# Editing a nanobody against RecQ-mediated genome instability protein 2

Our target is RecQ-mediated genome instability protein 2 from flowering plants (Mesangiospermae).

Target sequence: MDYKLAALKLMSGQLKDVSTSKSGMTFGGILFQRAWIQGTLVAQTEQGRFYVDDGTGIVELQLSNEHLLRNWKIGMYVMTIGLLFMRTGEPPLIRVHKMVDLSGSPDREAMWYLEVIEAYKMFYDFSFEE

Starting nanobody, numbered sequentially along the chain: QVQLQESGGGLVQAGGSLRLSCAASGHTSSIIDTGWFRQAPGKEREFVGAIDSEGDFTSYADSVKDRFTISRDNAKNTVYLEMNNLKPEDTAVYYCAAQDEYYGSESDPNAYDYWGQGTQVTVSS

Here is the predicted structure of the unmutated complex.
Amino acid sequence: MDYKLAALKLMSGQLKDVSTSKSGMTFGGILFQRAWIQGTLVAQTEQGRFYVDDGTGIVELQLSNEHLLRNWKIGMYVMTIGLLFMRTGEPPLIRVHKMVDLSGSPDREAMWYLEVIEAYKMFYDFSFEE
Amino acid sequence: QVQLQESGGGLVQAGGSLRLSCAASGHTSSIIDTGWFRQAPGKEREFVGAIDSEGDFTSYADSVKDRFTISRDNAKNTVYLEMNNLKPEDTAVYYCAAQDEYYGSESDPNAYDYWGQGTQVTVSS
Repeated sequence: MDYKLAALKLMSGQLKDVSTSKSGMTFGGILFQRAWIQGTLVAQTEQGRFYVDDGTGIVELQLSNEHLLRNWKIGMYVMTIGLLFMRTGEPPLIRVHKMVDLSGSPDREAMWYLEVIEAYKMFYDFSFEE
Repeated sequence: QVQLQESGGGLVQAGGSLRLSCAASGHTSSIIDTGWFRQAPGKEREFVGAIDSEGDFTSYADSVKDRFTISRDNAKNTVYLEMNNLKPEDTAVYYCAAQDEYYGSESDPNAYDYWGQGTQVTVSS
């Protein structure tokens, strides 16, 4: 499947503000399909399902068969990009297209919140201006 | 609308193998997941496994994950369930199902909008 829309850099806590429809999902009026989330793997369920926690919320990851060939462990800090599915009564789900272990790059975690804020101000513009 | 048709069921001896097919027709481009379920007499319908529309994501019930394989042929709009090392407890009516909107679980039968008629698999001891 060919995805022409850019993935949005988001904190998990922002996902509650995503609007869904038959035409797709929007955040701040921006149509998107994929989310870029970074956080720590905090739990593993069966069949390659992980919960990732970025300090603002929990997202469930579903890893592709290709990604399951790697050893992903609780405690790793990861970057994930994939298709976002909003669910009633359950954490949002990401079907992972790309996943990178960033545990060896502690600066990436420290900078991530600022990267999301930067993306928000440049692209997702809400009524923050005063 | 999506229509699903299972085939390939039958009688097989324990230890044997069988491959089921689920042919989809209609508005098949909307399908996100195709799942296999089974129901033995007097039991609730139980999840067997699922596959996404690209074939990149598969999942299986614990009871079958080392014996059953789900695959797909998108040119034929067909999903397969390859069952190996069959046991008498695998005896059931096998159903394929599809969802065109993801409700957060591939193992929940209530998440699936379209169902086939089922095909009987009987494993003799």

Every structure and every change in binding we discuss comes from computation, and none has been measured.

## Trial 1: G55M

We begin in the nanobody's CDR2, where G55M gives a glycine a long, flexible side chain. The starting design has no reliable placement on the target, so we cannot say what G55 touches.

Predicted affinity falls, and the placement stays uncertain. Glycine allows backbone angles that other residues find costly, so the loop may need that freedom.

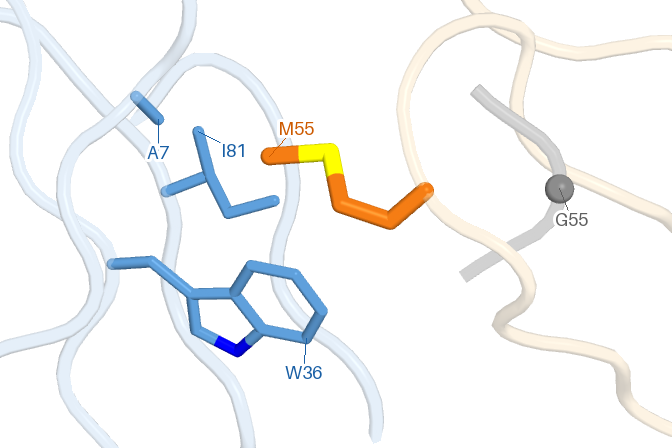
G55M near target A7, W36 and I81, with the old binder overlaid on the new pose; in close-ups, old side chains are gray, new ones orange and target residues blue. Only one of the repeated predictions is pictured each time, with dashes for its possible hydrogen bonds; the text follows the consensus of the predictions, so the two can differ.

## Trial 2: D33S/F57S

Next, D33S/F57S removes a negative charge from CDR1 and an aromatic ring from CDR2. Neither original residue has a known partner yet.

The pair lowers predicted affinity. Neither serine can be placed against the target with confidence, and we cannot divide the blame between them.

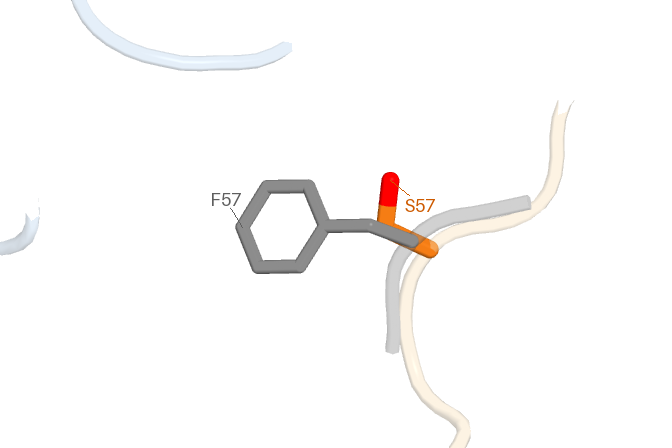
F57S, with the old binder overlaid on the new pose and no target residue near enough to draw.

## Trial 3: I32T/D52P

I32T/D52P makes a CDR1 position more polar and puts a proline into CDR2. The contacts of both old residues are unknown.

Again predicted affinity falls, with the pose unresolved. Proline restricts the backbone and threonine offers less hydrophobic surface than isoleucine, so either could be responsible.

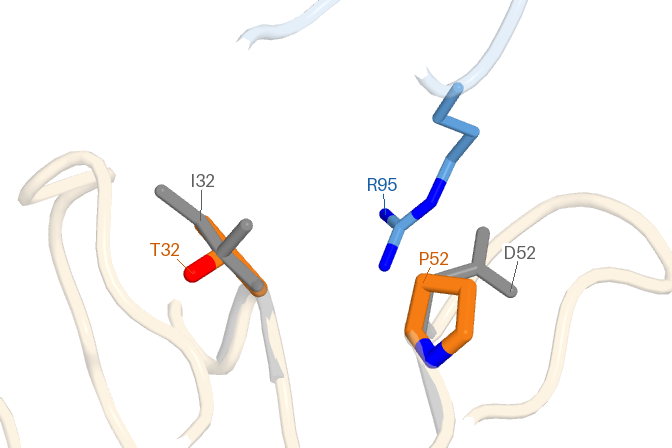
I32T/D52P and target R95, with the old binder superimposed on the new pose.

## Trial 4: F57A

Now take CDR2 position 57 by itself. F57A trims the phenylalanine, whose partners are undefined, to a methyl group.

Predicted affinity drops. We still have no trustworthy interface, but this single edit suggests that the ring contributes something.

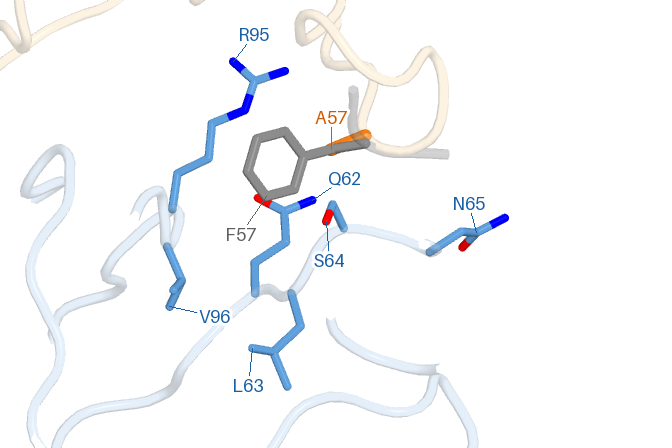
F57A beside target Q62, L63, S64, N65, R95 and V96.

## Trial 5: F57N/Y102S

F57N/Y102S exchanges aromatic residues in CDR2 and CDR3 for small polar ones. Neither ring has established contacts.

The result is a fall in predicted affinity, with the docking still in doubt. Lost aromatic surface is a plausible cause, though we cannot isolate either edit.

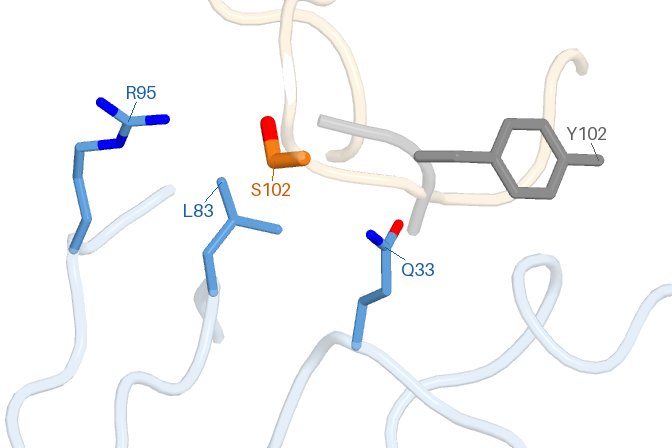
Y102S near target Q33, L83 and R95, with the old binder overlaid on the new pose.

## Trial 6: T58N

T58N swaps one neutral polar residue for another in CDR2. We have no dependable contacts for the threonine.

Predicted affinity holds about steady, and the pose remains unsettled. The position may tolerate either side chain, but the starting design stays the running best.

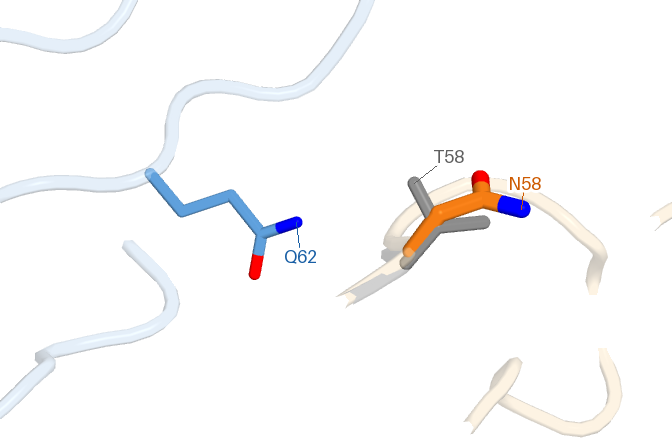
T58N and target Q62, with the old binder superimposed on the new pose.

## Trial 7: G55N

Back at the CDR2 glycine, still without a known partner, we have G55N. Asparagine often substitutes for glycine in tight turns.

Here predicted affinity falls. No convincing pose emerges, so contacts cannot tell us why.

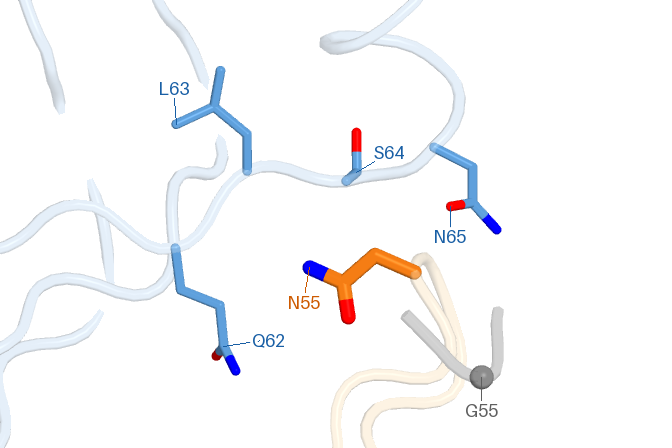
G55N near target Q62, L63, S64 and N65, with the old binder overlaid on the new pose.

## Trial 8: F57V

F57V keeps this CDR2 position hydrophobic while making it smaller and branched. What F57 touches is still an open question.

With valine, predicted affinity declines and the placement stays ambiguous. Perhaps hydrophobic character is not enough without the size of the ring.

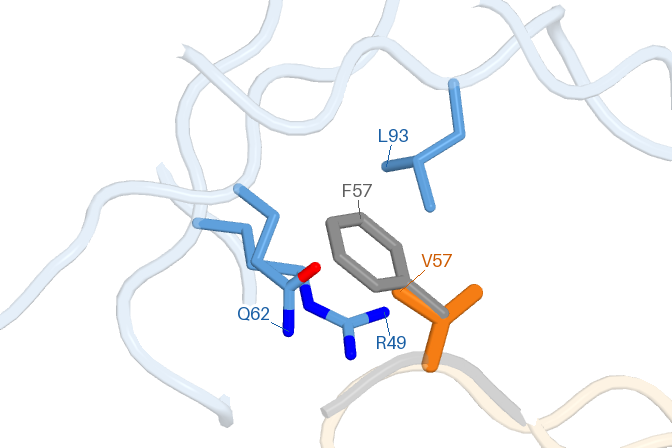
F57V near target R49, Q62 and L93, with the old binder overlaid on the new pose.

## Trial 9: F57I

F57I replaces the same unplaced phenylalanine with a side chain one carbon larger than valine.

Predicted affinity falls here too, without a clear pose. Taking alanine, valine and isoleucine together, we might infer that the position prefers a broad, flat side chain.

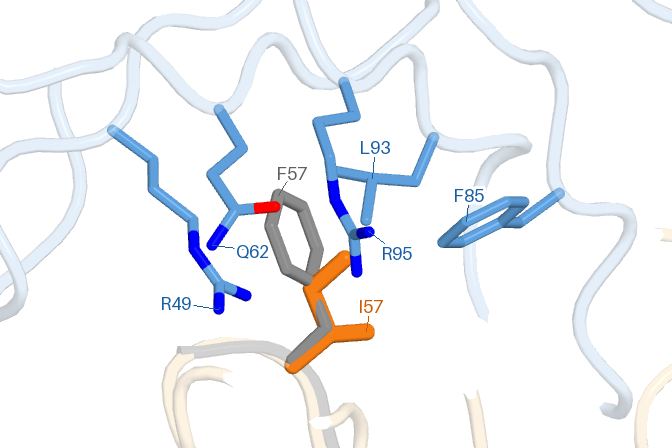
F57I among target R49, Q62, F85, L93 and R95, with the old binder overlaid on the new pose.

## Trial 10: I32L/E106D

I32L/E106D moves a branch point in CDR1 and shortens an acidic side chain in CDR3. We cannot assign contacts to either original.

Conservative as they are, the edits together reduce predicted affinity. Shape or reach may matter, but the pose is too uncertain to show which.

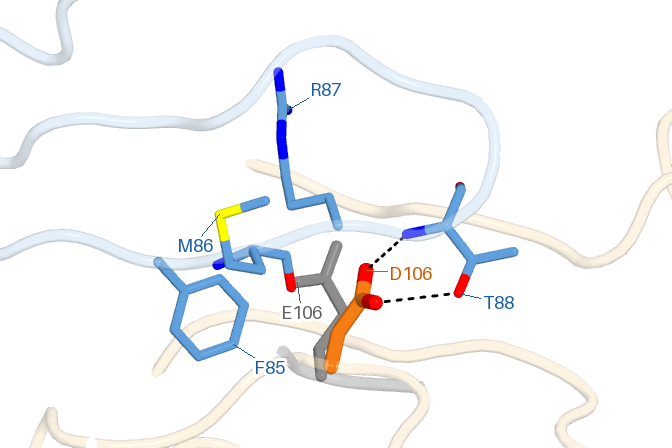
E106D near target F85, M86, R87 and T88, with the old binder superimposed on the new pose.

## Trial 11: G55T

G55T puts a branched polar residue in place of the CDR2 glycine, whose surroundings remain undefined.

Predicted affinity goes down, and the binder finds no settled position. Methionine, asparagine and threonine all do worse here, which fits a need for glycine's flexibility or small size.

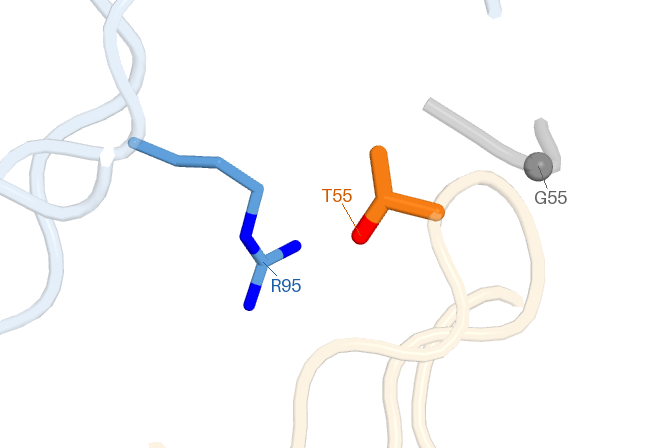
G55T shown with target R95.

## Trial 12: D56R

One residue along in CDR2, D56R turns a short acidic side chain into a long basic one. The aspartate has no identifiable contacts.

Predicted affinity rises, and we now have a pose we can interpret. R56 lies against target H97 and hydrogen-bonds to its backbone. The backbone of R56 also hydrogen-bonds with N65, in a target helix, including a link between the two main chains.

Arginine's reach probably helps it find the strand carrying H97, although removing the negative charge could also matter. D56R is carried forward as the running best.

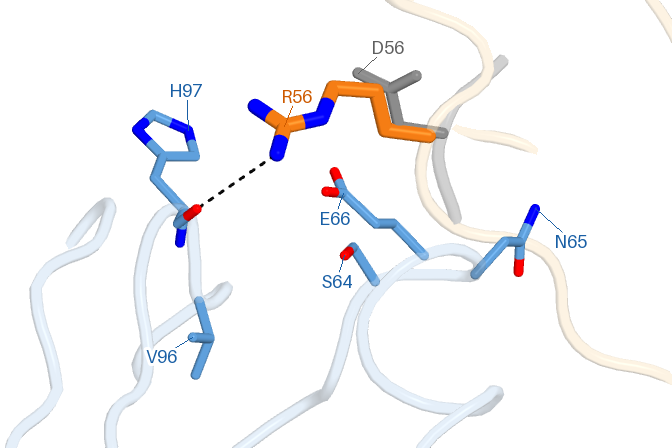
D56R with target S64, N65, E66, V96 and H97.

## Trial 13: D33S

On that background comes D33S, this time alone. In the running best, CDR1 residue D33 forms a salt bridge with R95 on a target strand.

Predicted affinity falls, and the pose becomes unreliable again. Serine is shorter and uncharged, so the likely cause is the missing salt bridge. We keep D33.

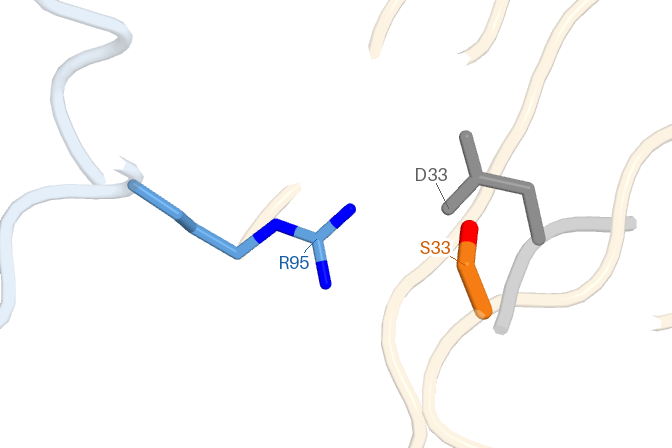
D33S shown with target R95.

## Trial 14: F57D

F57D replaces the CDR2 ring with a carboxylate. We can now see what F57 does in the running best: it rests against target Q62, L63, S64 and R95.

Predicted affinity falls sharply, and the defined pose is lost. You might expect aspartate to pair with target R95, but any such attraction seems unable to replace the ring's broad contact. That reading fits all the smaller residues tried here, and F57 stays.

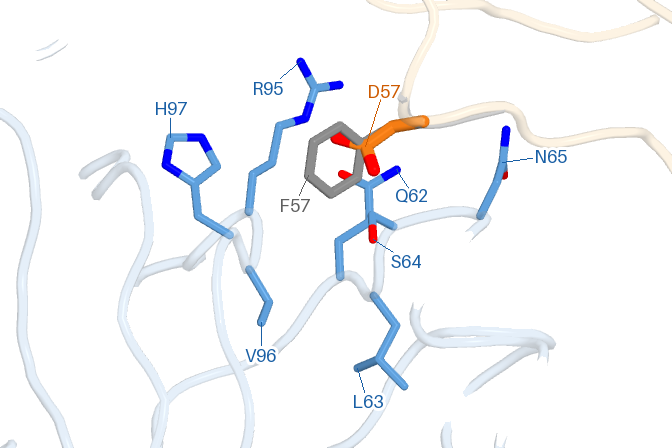
F57D, overlaid on the earlier design's pose, with target Q62, L63, S64, N65, R95, V96 and H97.

## Trial 15: Q99R

Turning to CDR3, Q99R adds length and positive charge. In the running best, Q99 makes no consistent contact with the target.

Predicted affinity rises by a large margin. R99 settles against target F85, and the whole binder shifts. Its framework reaches target Q47, with hydrogen bonds from D62 and the backbone of Y60, while binder Y102 gains contact with target M25.

There are losses as well. Binder R56 gives up its hydrogen bond to the backbone of H97, binder T58 its backbone bond to N65, and binder Y102 its bond to R49. R99 also sits near the like charge of target R95.

Arginine pairs well with aromatic rings, so the F85 contact and the new seating plausibly outweigh those costs. The running best is now D56R/Q99R.

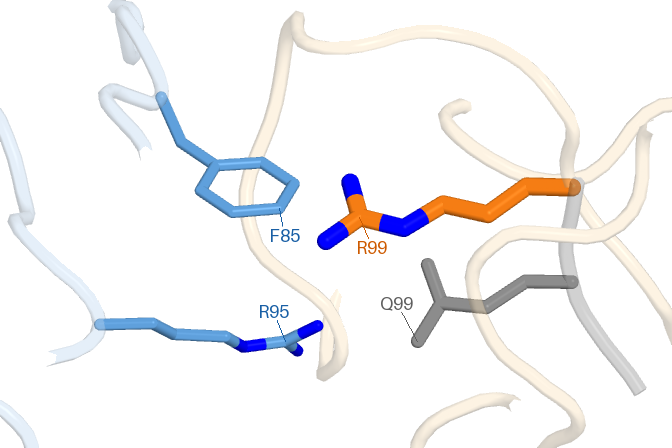
Q99R with target F85 and R95.

## Trial 16: E101S/Y102R

E101S/Y102R changes neighbouring CDR3 residues. Binder E101 touches target K22. Binder Y102 lies against target M1, M25, Q33, L83 and F85, and its backbone hydrogen-bonds with that of M86.

Together, the edits raise predicted affinity. S101 has no lasting contact with the target. R102 keeps the tyrosine's contacts, apart from M1, and adds hydrogen bonds to the backbone of target F32, Q33 and L84.

Arginine seems to suit this spot because its long stem can meet nonpolar surfaces while its tip donates hydrogen bonds to backbone carbonyls. Still, neither edit is tested alone, so the gain belongs to the pair. Both are carried forward.

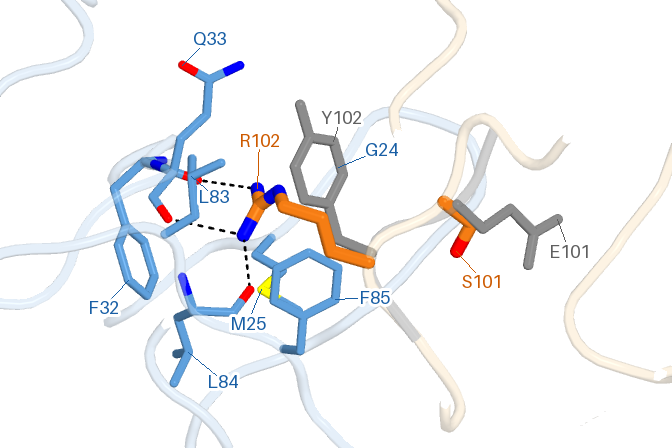
E101S/Y102R with target G24, M25, F32, Q33, L83, L84 and F85.

## What the predictions favor

The best design overall is D56R/Q99R/E101S/Y102R, with a confidently modelled interface and predicted affinity far above the start.

Final sequence: QVQLQESGGGLVQAGGSLRLSCAASGHTSSIIDTGWFRQAPGKEREFVGAIDSEGRFTSYADSVKDRFTISRDNAKNTVYLEMNNLKPEDTAVYYCAARDSRYGSESDPNAYDYWGQGTQVTVSS

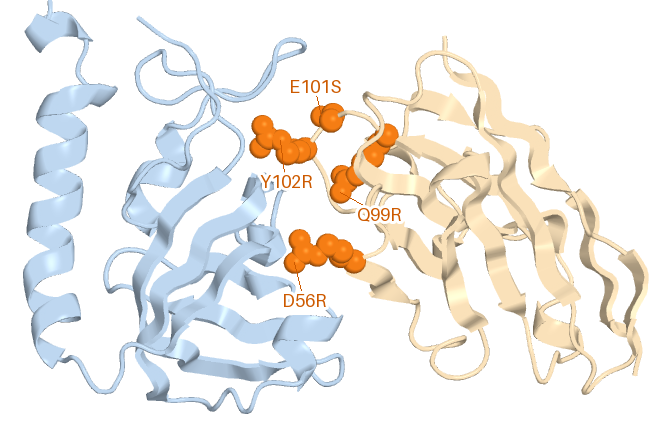
The final complex, with the target pale blue, the binder pale orange and the side chains that differ from the start as orange spheres.

So what does this target want? Around its F85, the predictions favor hydrophobic I32 and long side chains at binder positions 99 and 102. Arginine helps at 99, and at 102, where it comes with S101, it also reaches the target's backbone. Binder R102 and G104 pair their main chains with target M86, while binder Y103 touches T20 and M86 and hydrogen-bonds to T88.

Around target R95, the predictions favor an acid at binder position 33 and phenylalanine at 57, which covers Q62, L63, S64, R95 and V96. Another acid, binder E106, forms a salt bridge with target R49, and framework residues Y60, D62 and K65 meet target Q47. Arginine at binder position 56 helps establish a pose, though it is not among the final contacts.

The predictions argue against shrinking or charging F57 with the residues tried, removing the charge of D33, or replacing G55, although the glycine evidence comes only from designs with uncertain poses.